# Shaping a minibinder for an MpsC family protein

A phenylalanine, set in a loop between helices, is the only aromatic residue at this site on the target, a Na-translocating system protein of the MpsC family from Planococcaceae. Leucines, isoleucines and alanines share the surface with polar and charged side chains.

Target sequence: MRDLKEQIKLDLLKSAELEIKEIHVDWNLENKTGLLILVLNGEAEEKAQEWPKDIDKKAFYQEVADASKKAQKEPDKTEVVWLNERTVLIRREGILIEIEKELIRNNFTEQLKLAKRPLEAKLIYNSSLEQLLNRKITEAFTDWDFKDDIGYMVLLIEAKK

Starting binder, 63 residues: SNEEEIELQKEYAKKILTSEDSEMSPEFIDIYLEGIEEVIKMMLSEGIDVSEVFPKIEEFLNQ

Predicted structure:
Amino acid sequence: MRDLKEQIKLDLLKSAELEIKEIHVDWNLENKTGLLILVLNGEAEEKAQEWPKDIDKKAFYQEVADASKKAQKEPDKTEVVWLNERTVLIRREGILIEIEKELIRNNFTEQLKLAKRPLEAKLIYNSSLEQLLNRKITEAFTDWDFKDDIGYMVLLIEAKK
Amino acid sequence: SNEEEIELQKEYAKKILTSEDSEMSPEFIDIYLEGIEEVIKMMLSEGIDVSEVFPKIEEFLNQ
Repeated sequence: MRDLKEQIKLDLLKSAELEIKEIHVDWNLENKTGLLILVLNGEAEEKAQEWPKDIDKKAFYQEVADASKKAQKEPDKTEVVWLNERTVLIRREGILIEIEKELIRNNFTEQLKLAKRPLEAKLIYNSSLEQLLNRKITEAFTDWDFKDDIGYMVLLIEAKK
Repeated sequence: SNEEEIELQKEYAKKILTSEDSEMSPEFIDIYLEGIEEVIKMMLSEGIDVSEVFPKIEEFLNQ
């Protein structure tokens, strides 16, 4: 595997318009797939792809909120972005409960990630998200920015029928 | 014993989770506690002091 992470960092630094705050990486070596999330400094203009027309956007946002509430806490803010026809990013703000904030203050962040991964998996597959997508979720990737209280969830789905 | 320490930390976490966040369903509380158990086991295997994983637990139990 190429060191894609380092190449992307160098290329974006050369542009001078993209200052990278954080890079999140999650790998599925069995499927030979991976995900790279770049968090930028400052504000950037964003152009989201249109939602697939067979998906109820309002219902999907509501289910993200409901599933999050059942699993831990209703997020303060949810943003859902279609990166392409097979990839949806779900960004949730305000997802940490007080016990988790305490773990973070005491520098148990890696331990917290380990505890949260089964919870996120259950959140995804115990929810109606797959049903609302009208498509199978083939992979799910998760990571967190605990400093800013942000959870990232990326769902890979089957191609449009 | 490690088993007793694991159960004690799980008990503390459970009391926090059931009293502080009424929005969590019992099913997810159980899953969270399983994750906490794995974390505690890992920390004990590395010789890490687990008495501070939940630094508010003792205060909470006194209420």

All structures and binding effects described here come from computation, and none has been measured in a laboratory. Each round makes one mutation in the template, meaning the best design so far, and is judged against it.

## Round 1: M43->L

Carrying M43->L, the binder forms an interaction with the target that is predicted to match the template's. Methionine at this position in the binder's second helix rests against target F108, and leucine does the same. One nonpolar side chain appears to stand in for the other, and the template keeps M43.

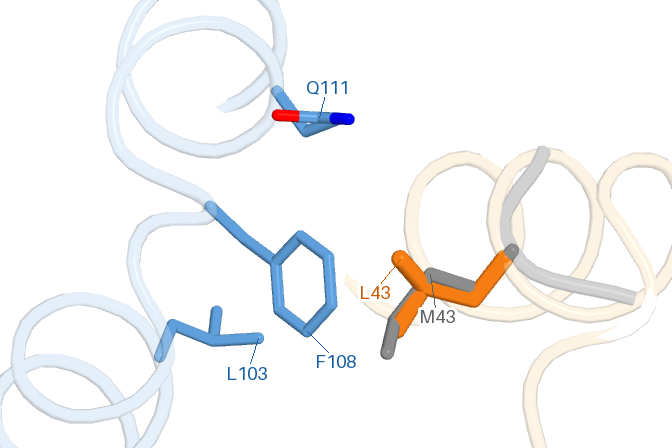
M43->L near target L103, F108 and Q111, with the old side chain gray, the new one orange and target residues blue. Here and below, any dashes link polar atoms that lie close in one sampled model; the text follows the consensus of the predictions, so the two can differ.

## Round 2: D21->E

My read on D21->E is that predicted affinity probably does not really change. Neither acid makes a lasting contact with the target from this binder loop. The mutation preserves the charge, and its extra reach finds no partner, so D21 stays.

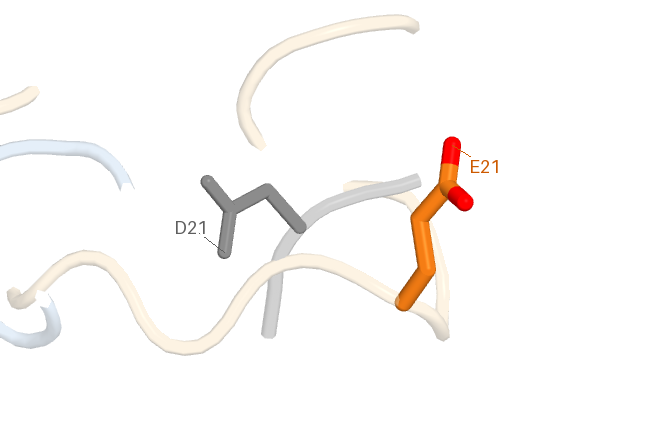
D21->E, with no target residue close enough to draw.

## Round 3: F28->E

Modelled binding after F28->E is sharply reduced. F28, in the binder's second helix, nestles among target K70, A71, L119, K122 and L123, where the lysines' hydrocarbon stems can serve as nonpolar walls. The glutamate variant has no reliable pose, so its contacts cannot be read. Burying a charge here plausibly costs more than the nearby lysines repay. The template keeps F28.

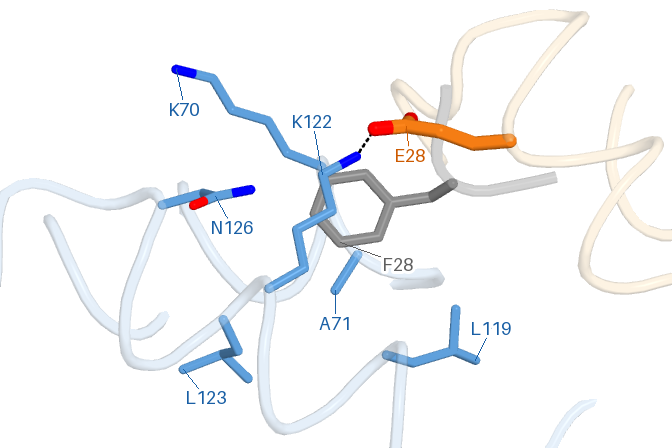
F28->E with target K70, A71, L119, K122, L123 and N126.

## Round 4: I36->F

If you make I36->F in this binder, predicted binding goes up. Isoleucine in the second helix has no consistent contact with the target, whereas phenylalanine reaches target I99. Binder I31 loses touch with target P118, but the added nonpolar contact seems to outweigh that. F36 enters the template.

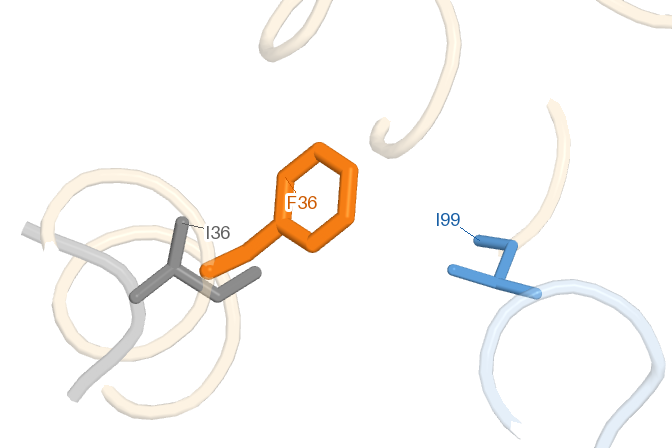
I36->F beside target I99.

## Round 5: V53->M

Should V53->M be adopted, the target is expected to be held about equally tightly. Valine in this binder loop lies against target N106, and methionine extends to E102 as well. Both partners are polar, which may be why a longer greasy side chain earns nothing. V53 remains.

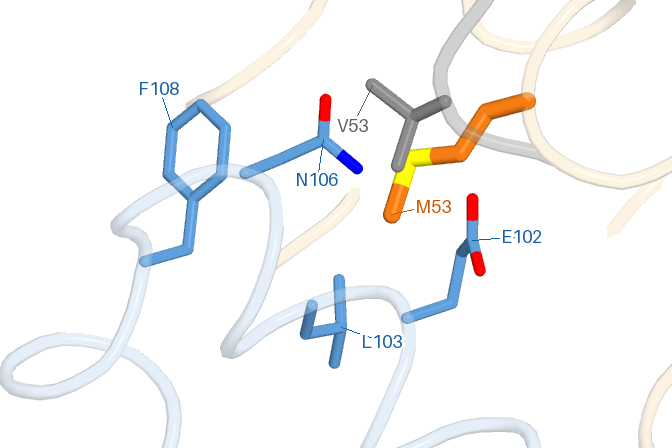
V53->M with target E102, L103, N106 and F108.

## Round 6: F28->Q

The F28->Q variant's computed grip on the target is far looser than before. As with glutamate, no trustworthy pose emerges to replace the ring's fit among target K70, A71, L119, K122 and L123. Glutamine is neutral, so charge alone cannot explain both results. The pocket more likely rejects polar groups, and F28 stays.

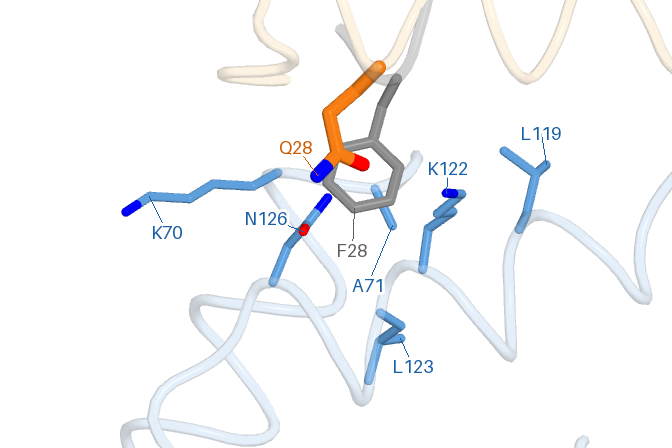
F28->Q with target K70, A71, L119, K122, L123 and N126.

## Round 7: M43->L

Carrying M43->L, the binder now forms an interaction predicted to be stronger than the template's. Leucine keeps methionine's contact with target F108 and adds target Q111. Elsewhere, binder V53 meets F108 and binder Y12 gains a hydrogen bond to target E102.

The same mutation was neutral in round 1, and the only difference in the background is F36. That ring may seat the helix so that a branched side chain fits better at 43. L43 joins the template.

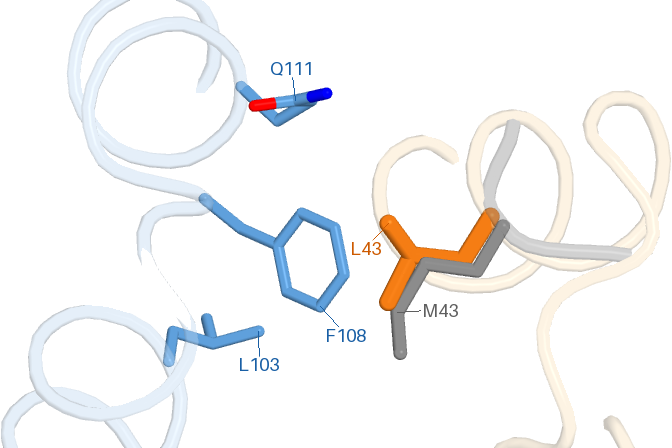
M43->L with target L103, F108 and Q111.

## Round 8: F28->M

For F28->M, my read is probably no real difference in predicted affinity. Methionine retains the ring's contacts with target K70, A71, L119 and K122, losing only L123. Beside the glutamate and glutamine results, this suggests that the pocket needs nonpolar bulk but not necessarily an aromatic ring. The template continues with F28.

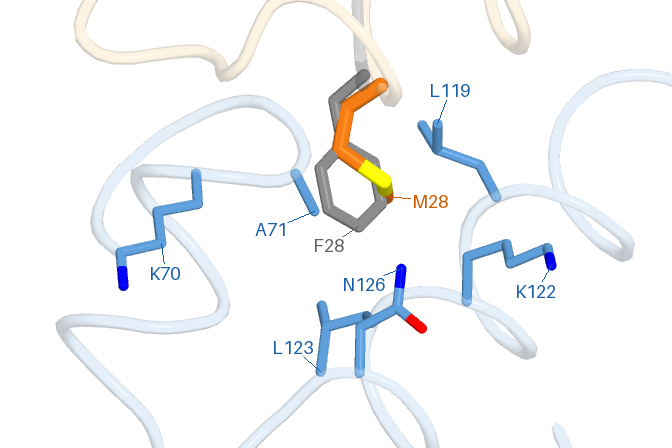
F28->M with target K70, A71, L119, K122, L123 and N126.

## Round 9: F54->M

After F54->M, computed binding drops steeply. From a binder loop, F54 spans target I99, E102 and L103, while methionine reaches only L103. Hydrogen bonds from binder Y12 to target E102 and from binder E27 to target N126 also disappear. A flexible chain seems unable to cover the surface that the flat ring does, so F54 is retained.

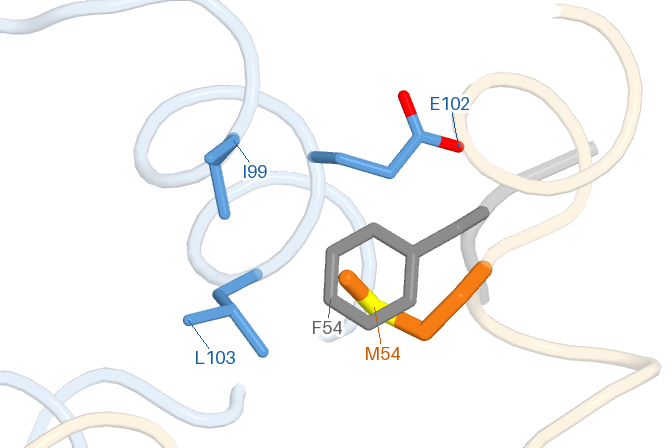
F54->M with target I99, E102 and L103.

## Round 10: Q9->L

Make Q9->L, and modelled binding to the target rises. Neither side chain at this position in the binder's first helix touches the target consistently, so the contacts do not explain the gain. Leucine favors helices and might steady the binder's own fold, though that is conjecture. L9 is carried forward.

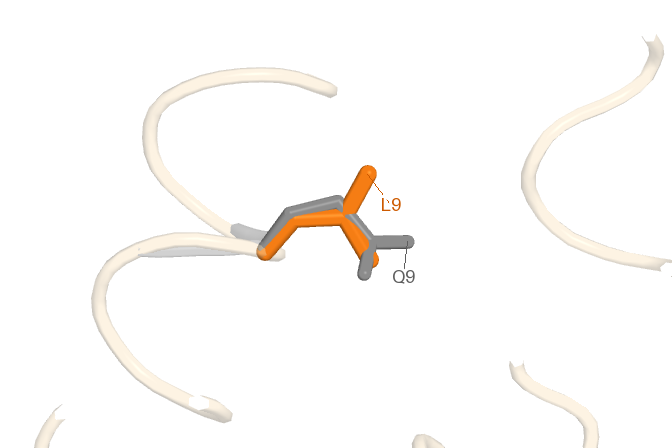
Q9->L, with no target residue near enough to show.

## Round 11: F54->L

With F54->L adopted, the target is expected to be held much more weakly. Leucine keeps the ring's contact with target E102 but gives up I99 and L103. Binder Y12 loses its hydrogen bond to E102, and binder Y32 parts from I99. Since methionine also fares badly, this position apparently needs phenylalanine's size or shape as well as its greasiness. F54 stays.

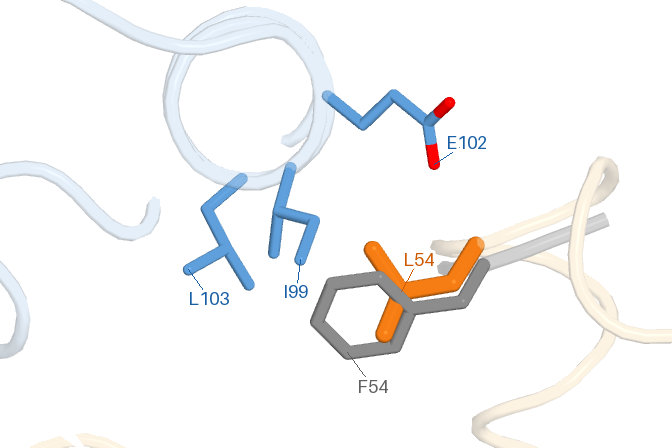
F54->L with target I99, E102 and L103.

## Round 12: E52->T

The E52->T variant's predicted grip is no tighter or looser than before. Glutamate in this binder loop only grazes target N106, and threonine has no persistent contact. So marginal a position seems to depend little on its charge. The template keeps E52.

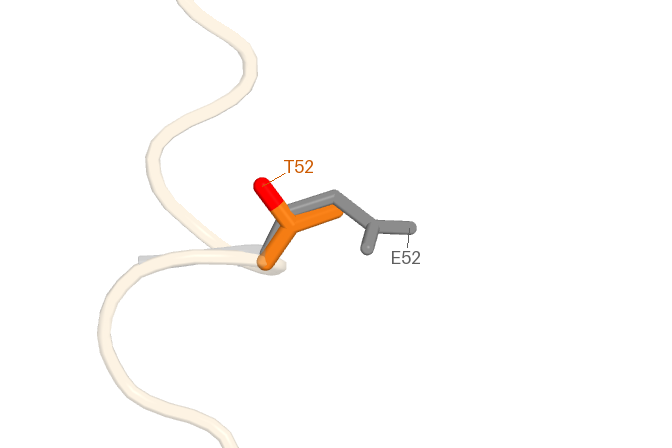
E52->T, with no target residue within drawing range.

## Round 13: E46->H

Carrying E46->H, the binder forms a modelled interaction on a par with the template's. Glutamate in the second helix hydrogen-bonds to target Q111, while histidine makes no stable contact. Binder V53 also slips off target F108. The hydrogen bond may be worth little because water can satisfy the same groups. E46 remains.

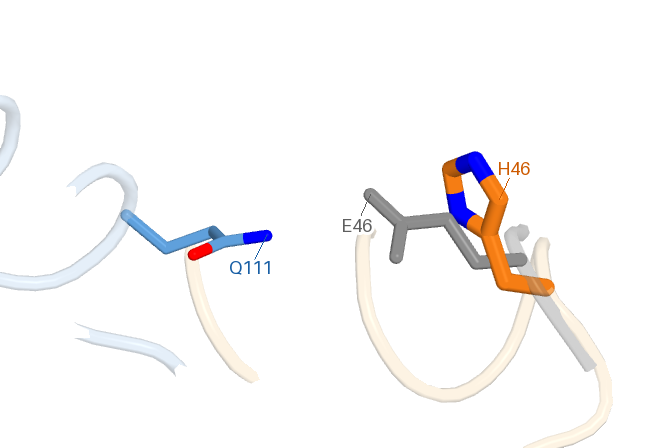
E46->H beside target Q111.

## Round 14: Y12->W

I read Y12->W as probably making no real difference to predicted affinity. Y12, in the binder's first helix, leans on target I99 and hydrogen-bonds to target E102. Tryptophan keeps only the I99 contact. Binder F28 also loses target N126, and binder Y32 loses I99. The larger ring may compensate, although the contacts do not show it. Y12 stays.

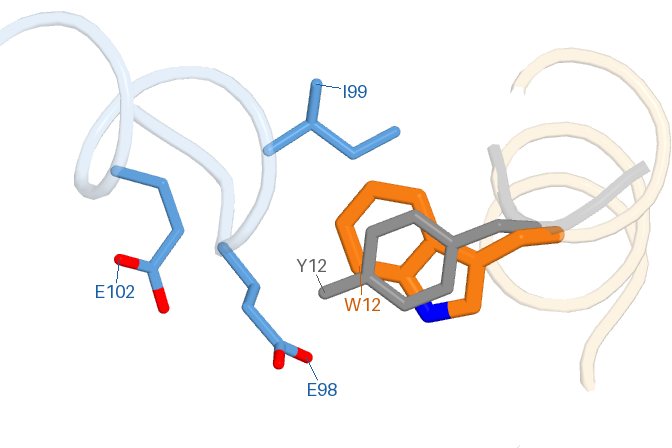
Y12->W with target E98, I99 and E102.

## Round 15: L17->F

Binding after L17->F is reduced, as far as the prediction goes. Leucine in the first helix just brushes target I97, and phenylalanine makes fuller contact with it. However, binder Y32 loses I97 and binder F28 loses target N126. The ring may be crowding out a better-placed neighbor, so the template keeps L17.

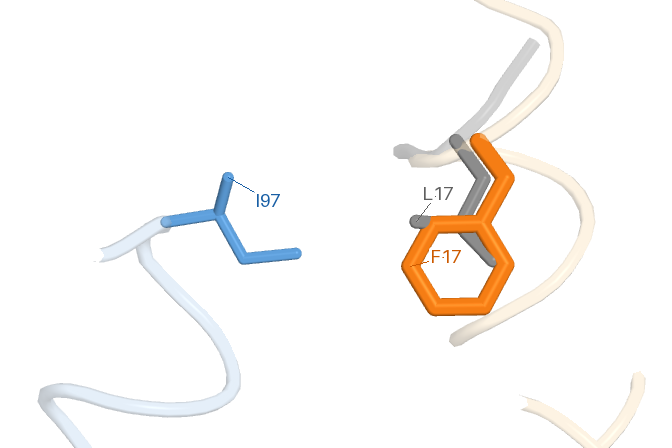
L17->F beside target I97.

## Round 16: L43->S

If you make L43->S, computed binding falls a long way. Serine still touches target F108 but loses leucine's contact with Q111. Binder V53 comes away from F108, and binder Y32 from target I99. A small polar side chain probably leaves uncovered what leucine or methionine would bury, loosening the fit nearby. L43 is retained.

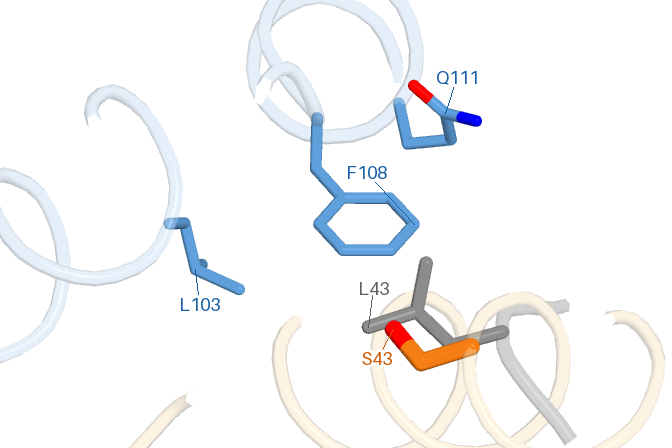
L43->S with target L103, F108 and Q111.

## Round 17: Y32->M

Should Y32->M be adopted, the prediction is that the target will be held more weakly. From the second helix, tyrosine contacts target I97, I99, E100 and L119 and hydrogen-bonds to E100. Methionine keeps only L119 and picks up target Q72. Ring and hydroxyl are removed together, so their contributions cannot be separated. Y32 stays.

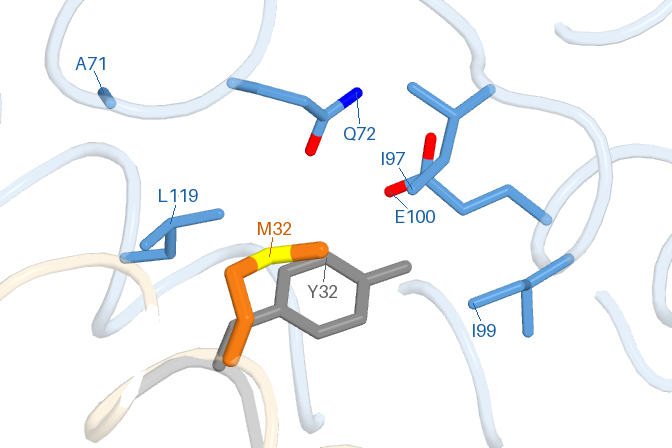
Y32->M with target A71, Q72, I97, I99, E100 and L119.

## Round 18: Y12->F

The Y12->F variant's modelled grip is looser than before. Phenylalanine preserves the contact with target I99 but lacks the hydroxyl that bonds to target E102, and binder F28 loses target N126. Tryptophan gives up those same interactions at no clear cost, so the hydrogen bond cannot be the whole explanation. Extra bulk or a polar group on the ring may be what helps. The template keeps Y12.

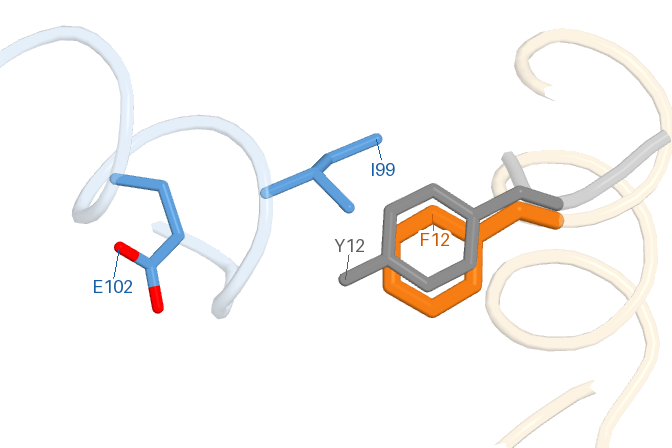
Y12->F with target I99 and E102.

## The resulting design

The best design is the template from round 10, carrying Q9->L + I36->F + M43->L. It is predicted to bind far better than the starting binder, and its interface is modelled with confidence.

Final sequence: SNEEEIELLKEYAKKILTSEDSEMSPEFIDIYLEGFEEVIKMLLSEGIDVSEVFPKIEEFLNQ

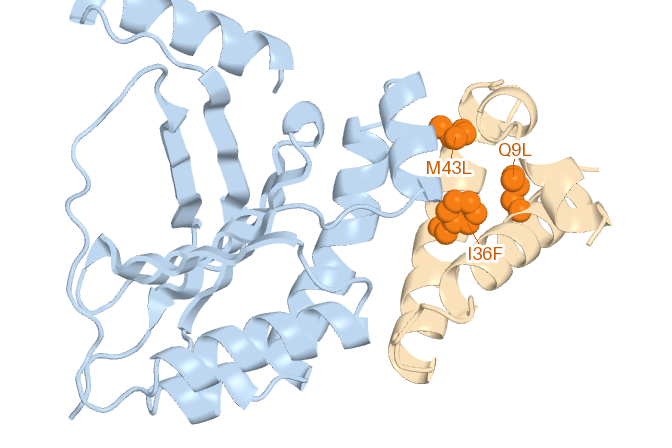
The final complex, with the target pale blue, the binder pale orange and side chains that differ from the start as orange spheres.

## What this target wants

The predictions favor nonpolar coverage of three areas. The pocket around target A71, L119 and K122 takes phenylalanine or methionine at binder position 28. The surface around target I99 and L103 favors aromatics: phenylalanine at binder positions 54 and 36, tyrosine at 32, and tyrosine or tryptophan at 12. Target F108 and Q111 favor leucine at binder position 43, at least with F36 present. Away from the interface, leucine at binder position 9 helps for reasons the contacts leave open.

Polar links complete the modelled interface. Binder E23, E27 and K56 form salt bridges with target K69, K122 and E98, respectively, and binder S25 bonds backbone to backbone with target K70. None of these binder residues is varied, so their worth is unknown. Binder positions 21, 46, 52 and 53 tolerate the mutations tried.

On the binder, the predictions argue most strongly against polar side chains at 28 or 43 and against replacing the ring at 54 with leucine or methionine. They also disfavor methionine at 32 and phenylalanine at 12 or 17. A new contact is best judged together with those it displaces, and a neutral mutation can merit another try once the template has changed.